# Nanobody variants against a dinitrogenase cofactor biosynthesis domain protein

This site on a bacterial dinitrogenase iron-molybdenum cofactor biosynthesis domain-containing protein mixes strands, loops and helices, with hydrophobic side chains lying close to acidic and polar ones. A binder has to cover the nonpolar surface while compensating any polar groups it takes away from water.

Target sequence: MIIAITAKEASLQSEVDPRFGRAAYFLIANSQTGEVYAHDNTEGIEADNGAGTGASQLMAEYKVDVLYTGHVGPKAAEVLDKAKITYHEHTEGTIEEVLARLPQEESSAPAEEPPEESVSAPENGTIRLAIPADSDAGLQAQRSGHFGKCAYYTLIDIKDQQVQQVVPLQNGGHVQGGCSVPVVLLNANHVNKLIVAGIGGRPLQGFRETGIEVYAGVGETVQETVDLFLNDQLSPISNDQVCGGGPQ

Starting nanobody (VHH): EVQLVESGGGLVQAGGSLRLFCAASGFTVSDVWMSWLRQAPGKRREWVALIKPDGSTNYADSVKDRFTISRDNAKNTVSLQMNSLKPEDTAIYFCARIFALFLDSPNFAVAQWGQGTQVTVSS

All structures and binding effects described here, however reasonable they look, come from computation and have not been measured. Residues are numbered sequentially along each chain, without an antibody numbering scheme. Changes are always in the binder, and each step is compared with the parent sequence, the best design up to that point.

## 1. W33Y/F102L

In the starting binder, W33 in CDR1 rests against target E35, and F102 in CDR3 against target E209. The calculation favors the pair of changes, and both enter the parent sequence.

Y33 keeps the contact with target E35, adds G34 and forms a backbone-to-backbone hydrogen bond with T33, while L102 has no consistent partner. The pose shifts, bringing binder V32 onto target T33 and taking binder V2 off target Q104. Smaller side chains may let CDR1 settle closer, though neither change can be credited alone.

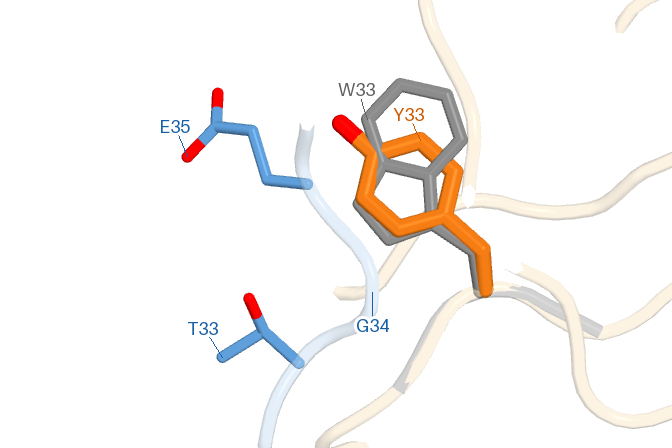
W33Y beside target T33, G34 and E35, with the old binder laid onto the new pose, the old side chain gray, the new one orange and target residues blue. The close-ups each come from a single predicted structure, whose polar contacts are dashed; a bond that most other predictions lack is treated as absent in the text.

## 2. R97F/Q112M

At opposite ends of CDR3, R97 hydrogen bonds to the backbone of target S31 and Q32, and Q112 makes no lasting contact. This variant is strongly disfavored and is set aside.

No reliable pose emerges. Phenylalanine cannot donate hydrogen bonds to backbone carbonyls as arginine does, which is a likely cause, although Q112M may contribute.

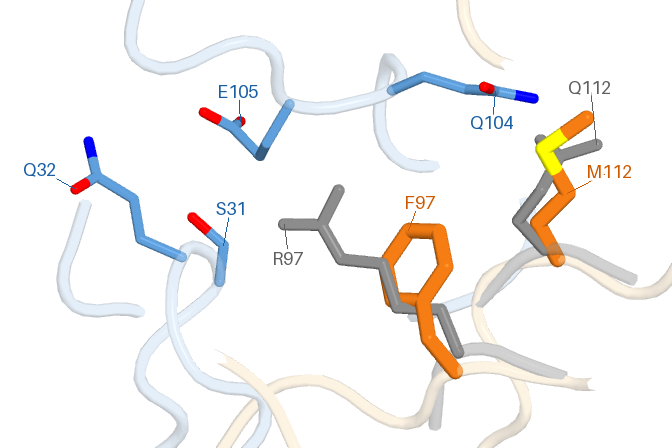
R97F/Q112M laid onto the earlier pose, near target S31, Q32, Q104 and E105.

## 3. N107T

N107 in CDR3 meets a target loop, hydrogen bonding to S11, Q13 and the backbone of L12, and also lying against L12. Threonine is favored by the calculation and is carried forward.

T107 retains the backbone bond and sits against target S11 and L12, giving up the other hydrogen bonds. In the shifted pose, binder L101 reaches target A10 and binder Q112 reaches target Q104. The benefit may come from this wider repacking.

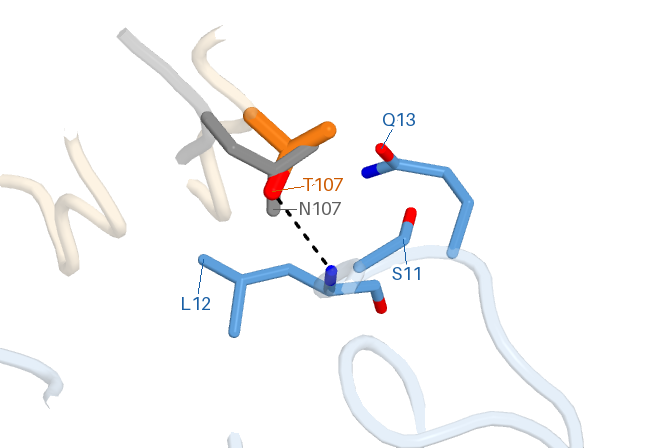
N107T with target S11, L12 and Q13, the old binder laid onto the new pose.

## 4. D31Y/K52H

D31 in CDR1 only grazes target Q32, T33 and S107, and K52 in CDR2 has no regular partner. The calculation heavily disfavors the combination, so the parent sequence stands.

The variant cannot be placed with confidence. The sparse contacts of the old residues do not explain such a large loss.

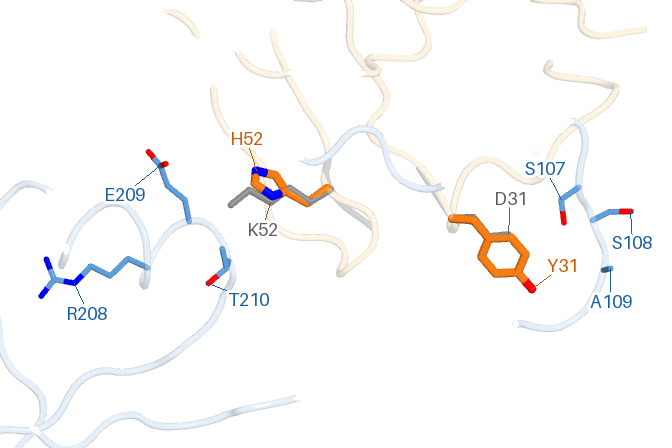
D31Y/K52H laid onto the earlier pose, with target S107 to A109 and R208 to T210.

## 5. L101F

L101 in CDR3 lies between the target's loop residues A10, S11 and L12 and its strand residues V36, Y37 and A38. Phenylalanine here is disfavored by a wide margin and is dropped.

There is no dependable model of the complex. Since both residues are hydrophobic, shape is the probable issue: a broad, rigid ring may not fit where branched leucine does.

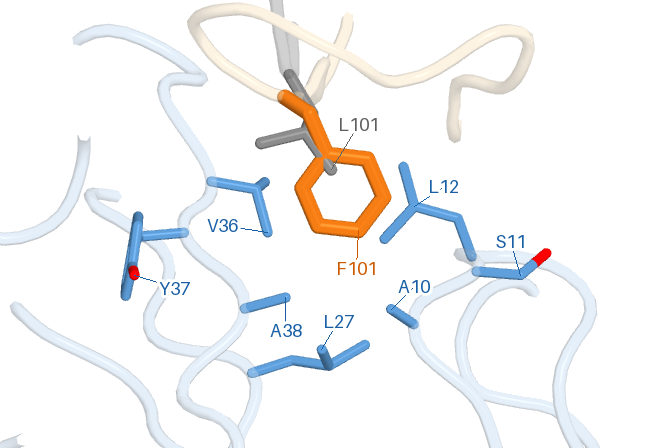
L101F among target A10, S11, L12, L27, V36, Y37 and A38.

## 6. A111D

A111, late in CDR3, makes only glancing contact with target Q104. The calculation strongly disfavors aspartate, and alanine stays.

No trustworthy pose results, and the faint contact says little about why. A carboxylate here might be poorly solvated or might disturb the conformation of CDR3.

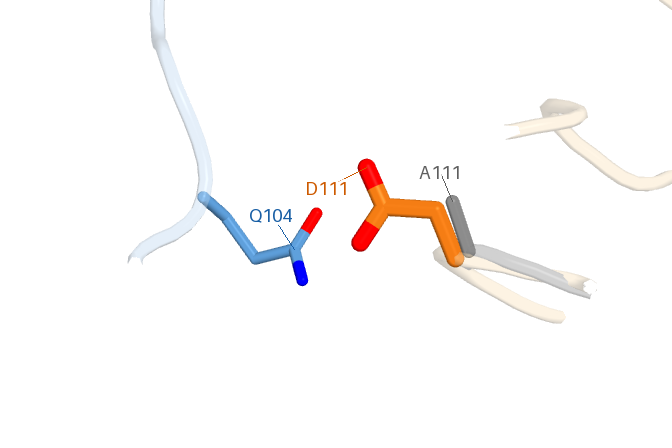
A111D laid onto the earlier pose, beside target Q104.

## 7. A109M

The methyl group of A109 in CDR3 sits against target L12 and the helix residue E96. Methionine is sharply disfavored, leaving the parent sequence unchanged.

The calculation finds no convincing placement. The space between the target's loop and helix plausibly accommodates a methyl group but not a long side chain.

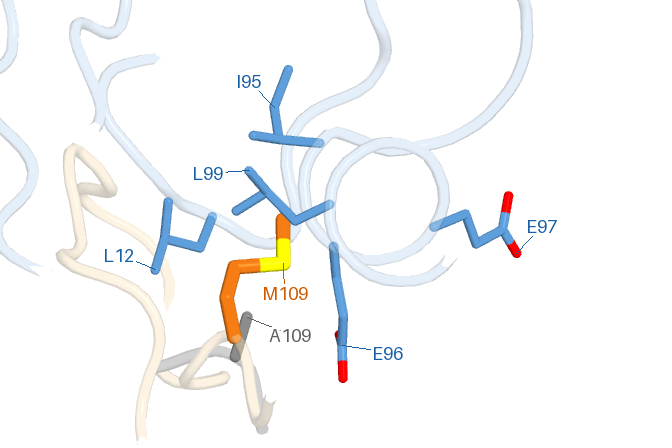
A109M laid onto the earlier pose, with target L12, I95, E96, E97 and L99.

## 8. A100I

A100 in CDR3 pairs its backbone with that of target strand residues G34 and V36. Isoleucine is neither favored nor disfavored to any clear degree, so alanine is retained.

I100 makes the same backbone bonds in a shifted pose. Binder V2 gains packing and a hydrogen bond with target Q104, while binder Y33 trades its contacts with target T33 and G34 for a hydrogen bond to E35. Position 100 seems to work mainly through its backbone, which would allow some latitude in the side chain.

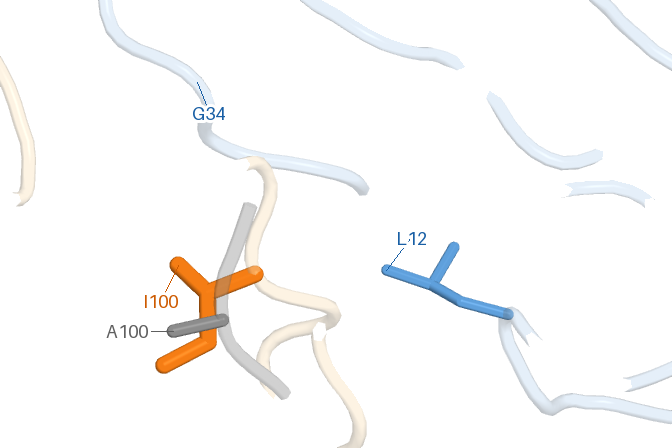
A100I near target L12 and G34, the old binder laid onto the new pose.

## 9. T107S/A111D

Binder T107 touches target S11 and L12 and bonds to the L12 backbone, while binder A111 brushes target Q104. Together the changes are strongly disfavored, and neither is kept.

The pose is unresolved. A111D alone has a similarly severe effect in step 6 and could account for this one, so serine at 107 cannot be judged.

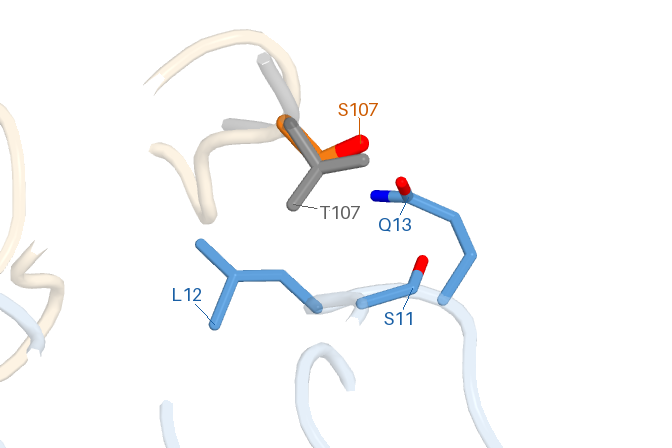
T107S laid onto the earlier pose, with target S11, L12 and Q13.

## 10. A100Y

This step returns to binder A100 and its backbone pairing with target G34 and V36. The calculation disfavors tyrosine, and the parent sequence is kept.

The pairing survives. Binder Y33 gains a hydrogen bond to target E35, and binder L102 gains contact with E35 and a backbone bond to V36. However, binder L101 loses target A10, and binder T107 no longer packs against target L12. The large ring may ease CDR3 away from that target loop in a way isoleucine does not.

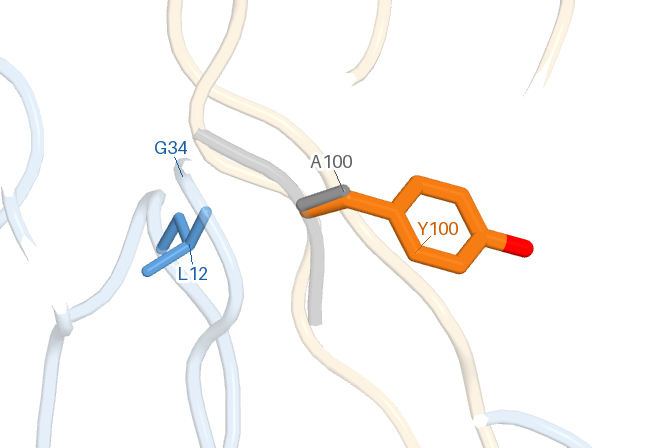
A100Y beside target L12 and G34.

## 11. F99W/L101W

Binder F99 in CDR3 covers a largely nonpolar patch of target A29, S31, G34, V36 and L99, while binder L101 spans target A10 to L12 and V36 to A38. The double tryptophan variant is heavily disfavored and is discarded.

No credible complex is obtained. Crowding at 101 would agree with step 5, but the effect of tryptophan at 99 cannot be separated out.

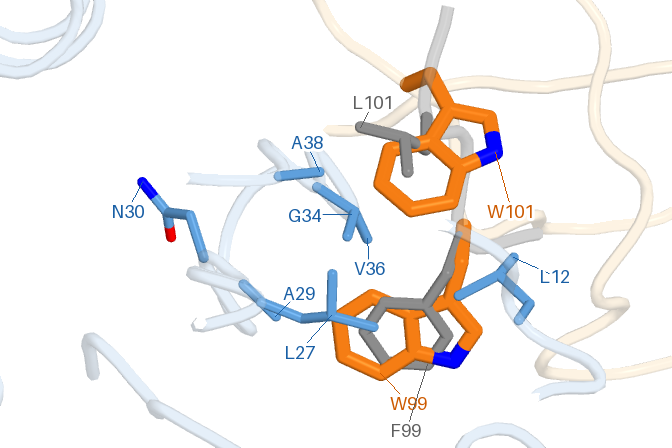
F99W/L101W among target L12, L27, A29, N30, G34, V36 and A38.

## 12. F99R/A100Y

Binder F99 occupies the patch around target A29, V36 and L99, next to the backbone bonds from binder A100 to target G34 and V36. The calculation strongly disfavors these changes, and neither is adopted.

The binder takes a different pose. R99 turns to target Q104, touching it and hydrogen bonding to it, while Y100 takes over the patch and loses the strand pairing. Because A100Y alone costs less and preserves that pairing, the charged arginine is probably what disrupts the arrangement.

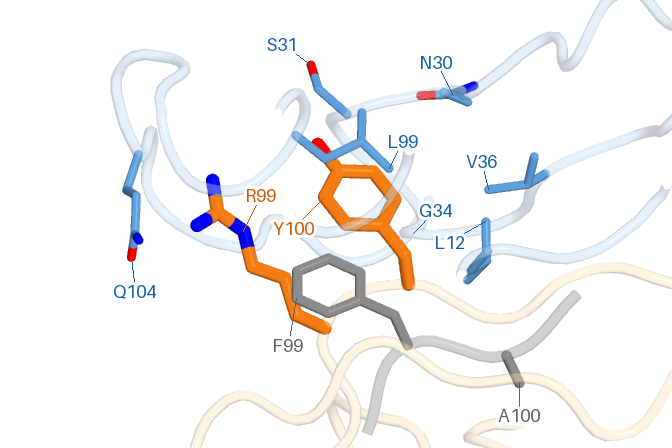
F99R/A100Y with target S31, G34, V36, L99 and Q104, the old binder laid onto the new pose.

## 13. Y33L/A100P

Binder Y33 has a backbone bond to target T33 and lies on G34 and E35, and binder A100 pairs with target G34 and V36. This combination is disfavored by a large margin and goes no further.

Its placement is uncertain. Proline lacks a backbone NH and so probably breaks the strand pairing, though Y33L may share the responsibility.

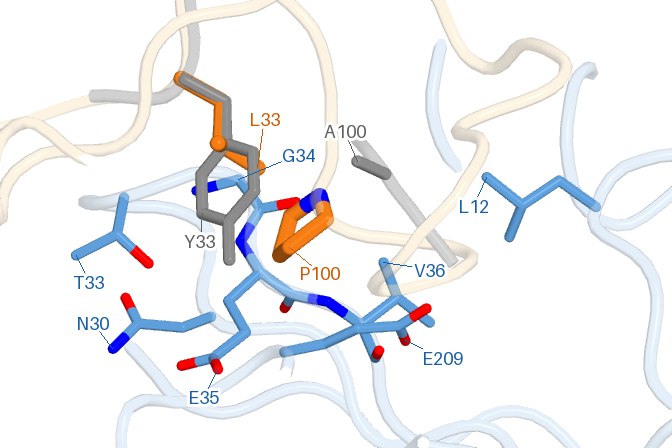
Y33L/A100P laid onto the earlier pose, near target T33, G34, E35 and V36.

## 14. L103Q/T107N

L103 in CDR3 touches target A10, while binder T107 lies against target S11 and L12 and bonds to the L12 backbone. The calculation favors this pair, which becomes the parent sequence.

In a shifted pose, Q103 meets target Y37, A38, E209 and T210 and hydrogen bonds to the A38 backbone. N107 recovers its bonds to target S11 and Q13. Binder L102 now contacts target E35 and V36 and pairs with the V36 backbone, while binder Y33 loses target T33 and G34 and binder L101 loses target A10. Glutamine's amide may help by extending the hydrogen bonding along the strand. Step 3 prefers threonine at 107, which points toward L103Q as the source of the gain, but that change is never tested alone.

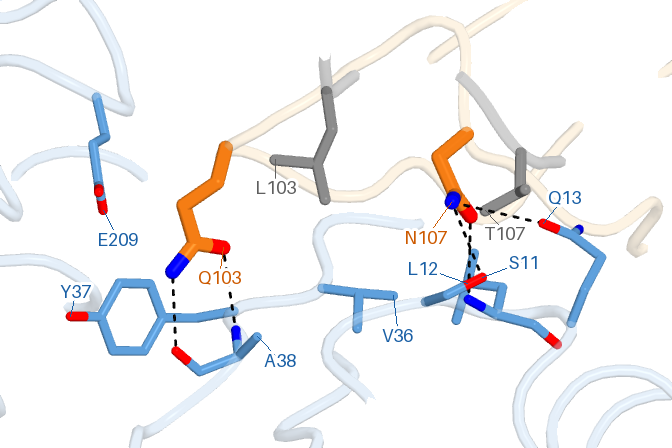
L103Q/T107N with target S11 to Q13, V36 to A38 and E209, the old binder laid onto the new pose.

## The best design and what the target wants

The best design comes from step 14 and differs from the start by W33Y/F102L/L103Q. The calculation strongly favors it over the start, and its interface is predicted with confidence.

Final sequence: EVQLVESGGGLVQAGGSLRLFCAASGFTVSDVYMSWLRQAPGKRREWVALIKPDGSTNYADSVKDRFTISRDNAKNTVSLQMNSLKPEDTAIYFCARIFALLQDSPNFAVAQWGQGTQVTVSS

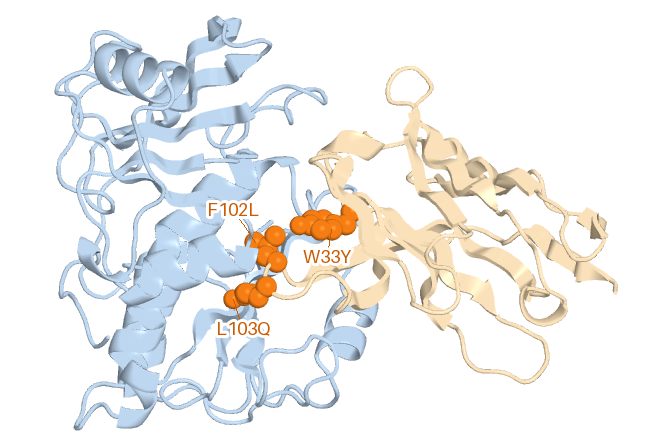
The whole final complex, with the target pale blue, the binder pale orange and the side chains of W33Y/F102L/L103Q as orange spheres.

The predictions favor a CDR3 that runs along target G34 to A38, pairing through the backbone at binder positions 100 and 102 and adding a hydrogen bond from Q103. Alanine or isoleucine suits position 100. Alongside it, the favored designs keep phenylalanine at 99 on the nonpolar patch, leucine at 101 against target V36, and arginine at 97 as a donor to the backbone of target S31 and Q32. Binder Y33 and L102, both near target E35, are supported as a pair.

At the target's S11 to Q13 loop, the predictions favor a compact hydrogen-bonding residue at binder 107, either threonine or asparagine, with the backbone of binder F108 bonded to target Q13 and alanine at binder 109 and 111.

Single changes argue against aromatic rings at binder 100 and 101, a long side chain at 109 and negative charge at 111. Paired changes argue, less specifically, against charge at 99, proline at 100, loss of R97 and the combination D31Y/K52H.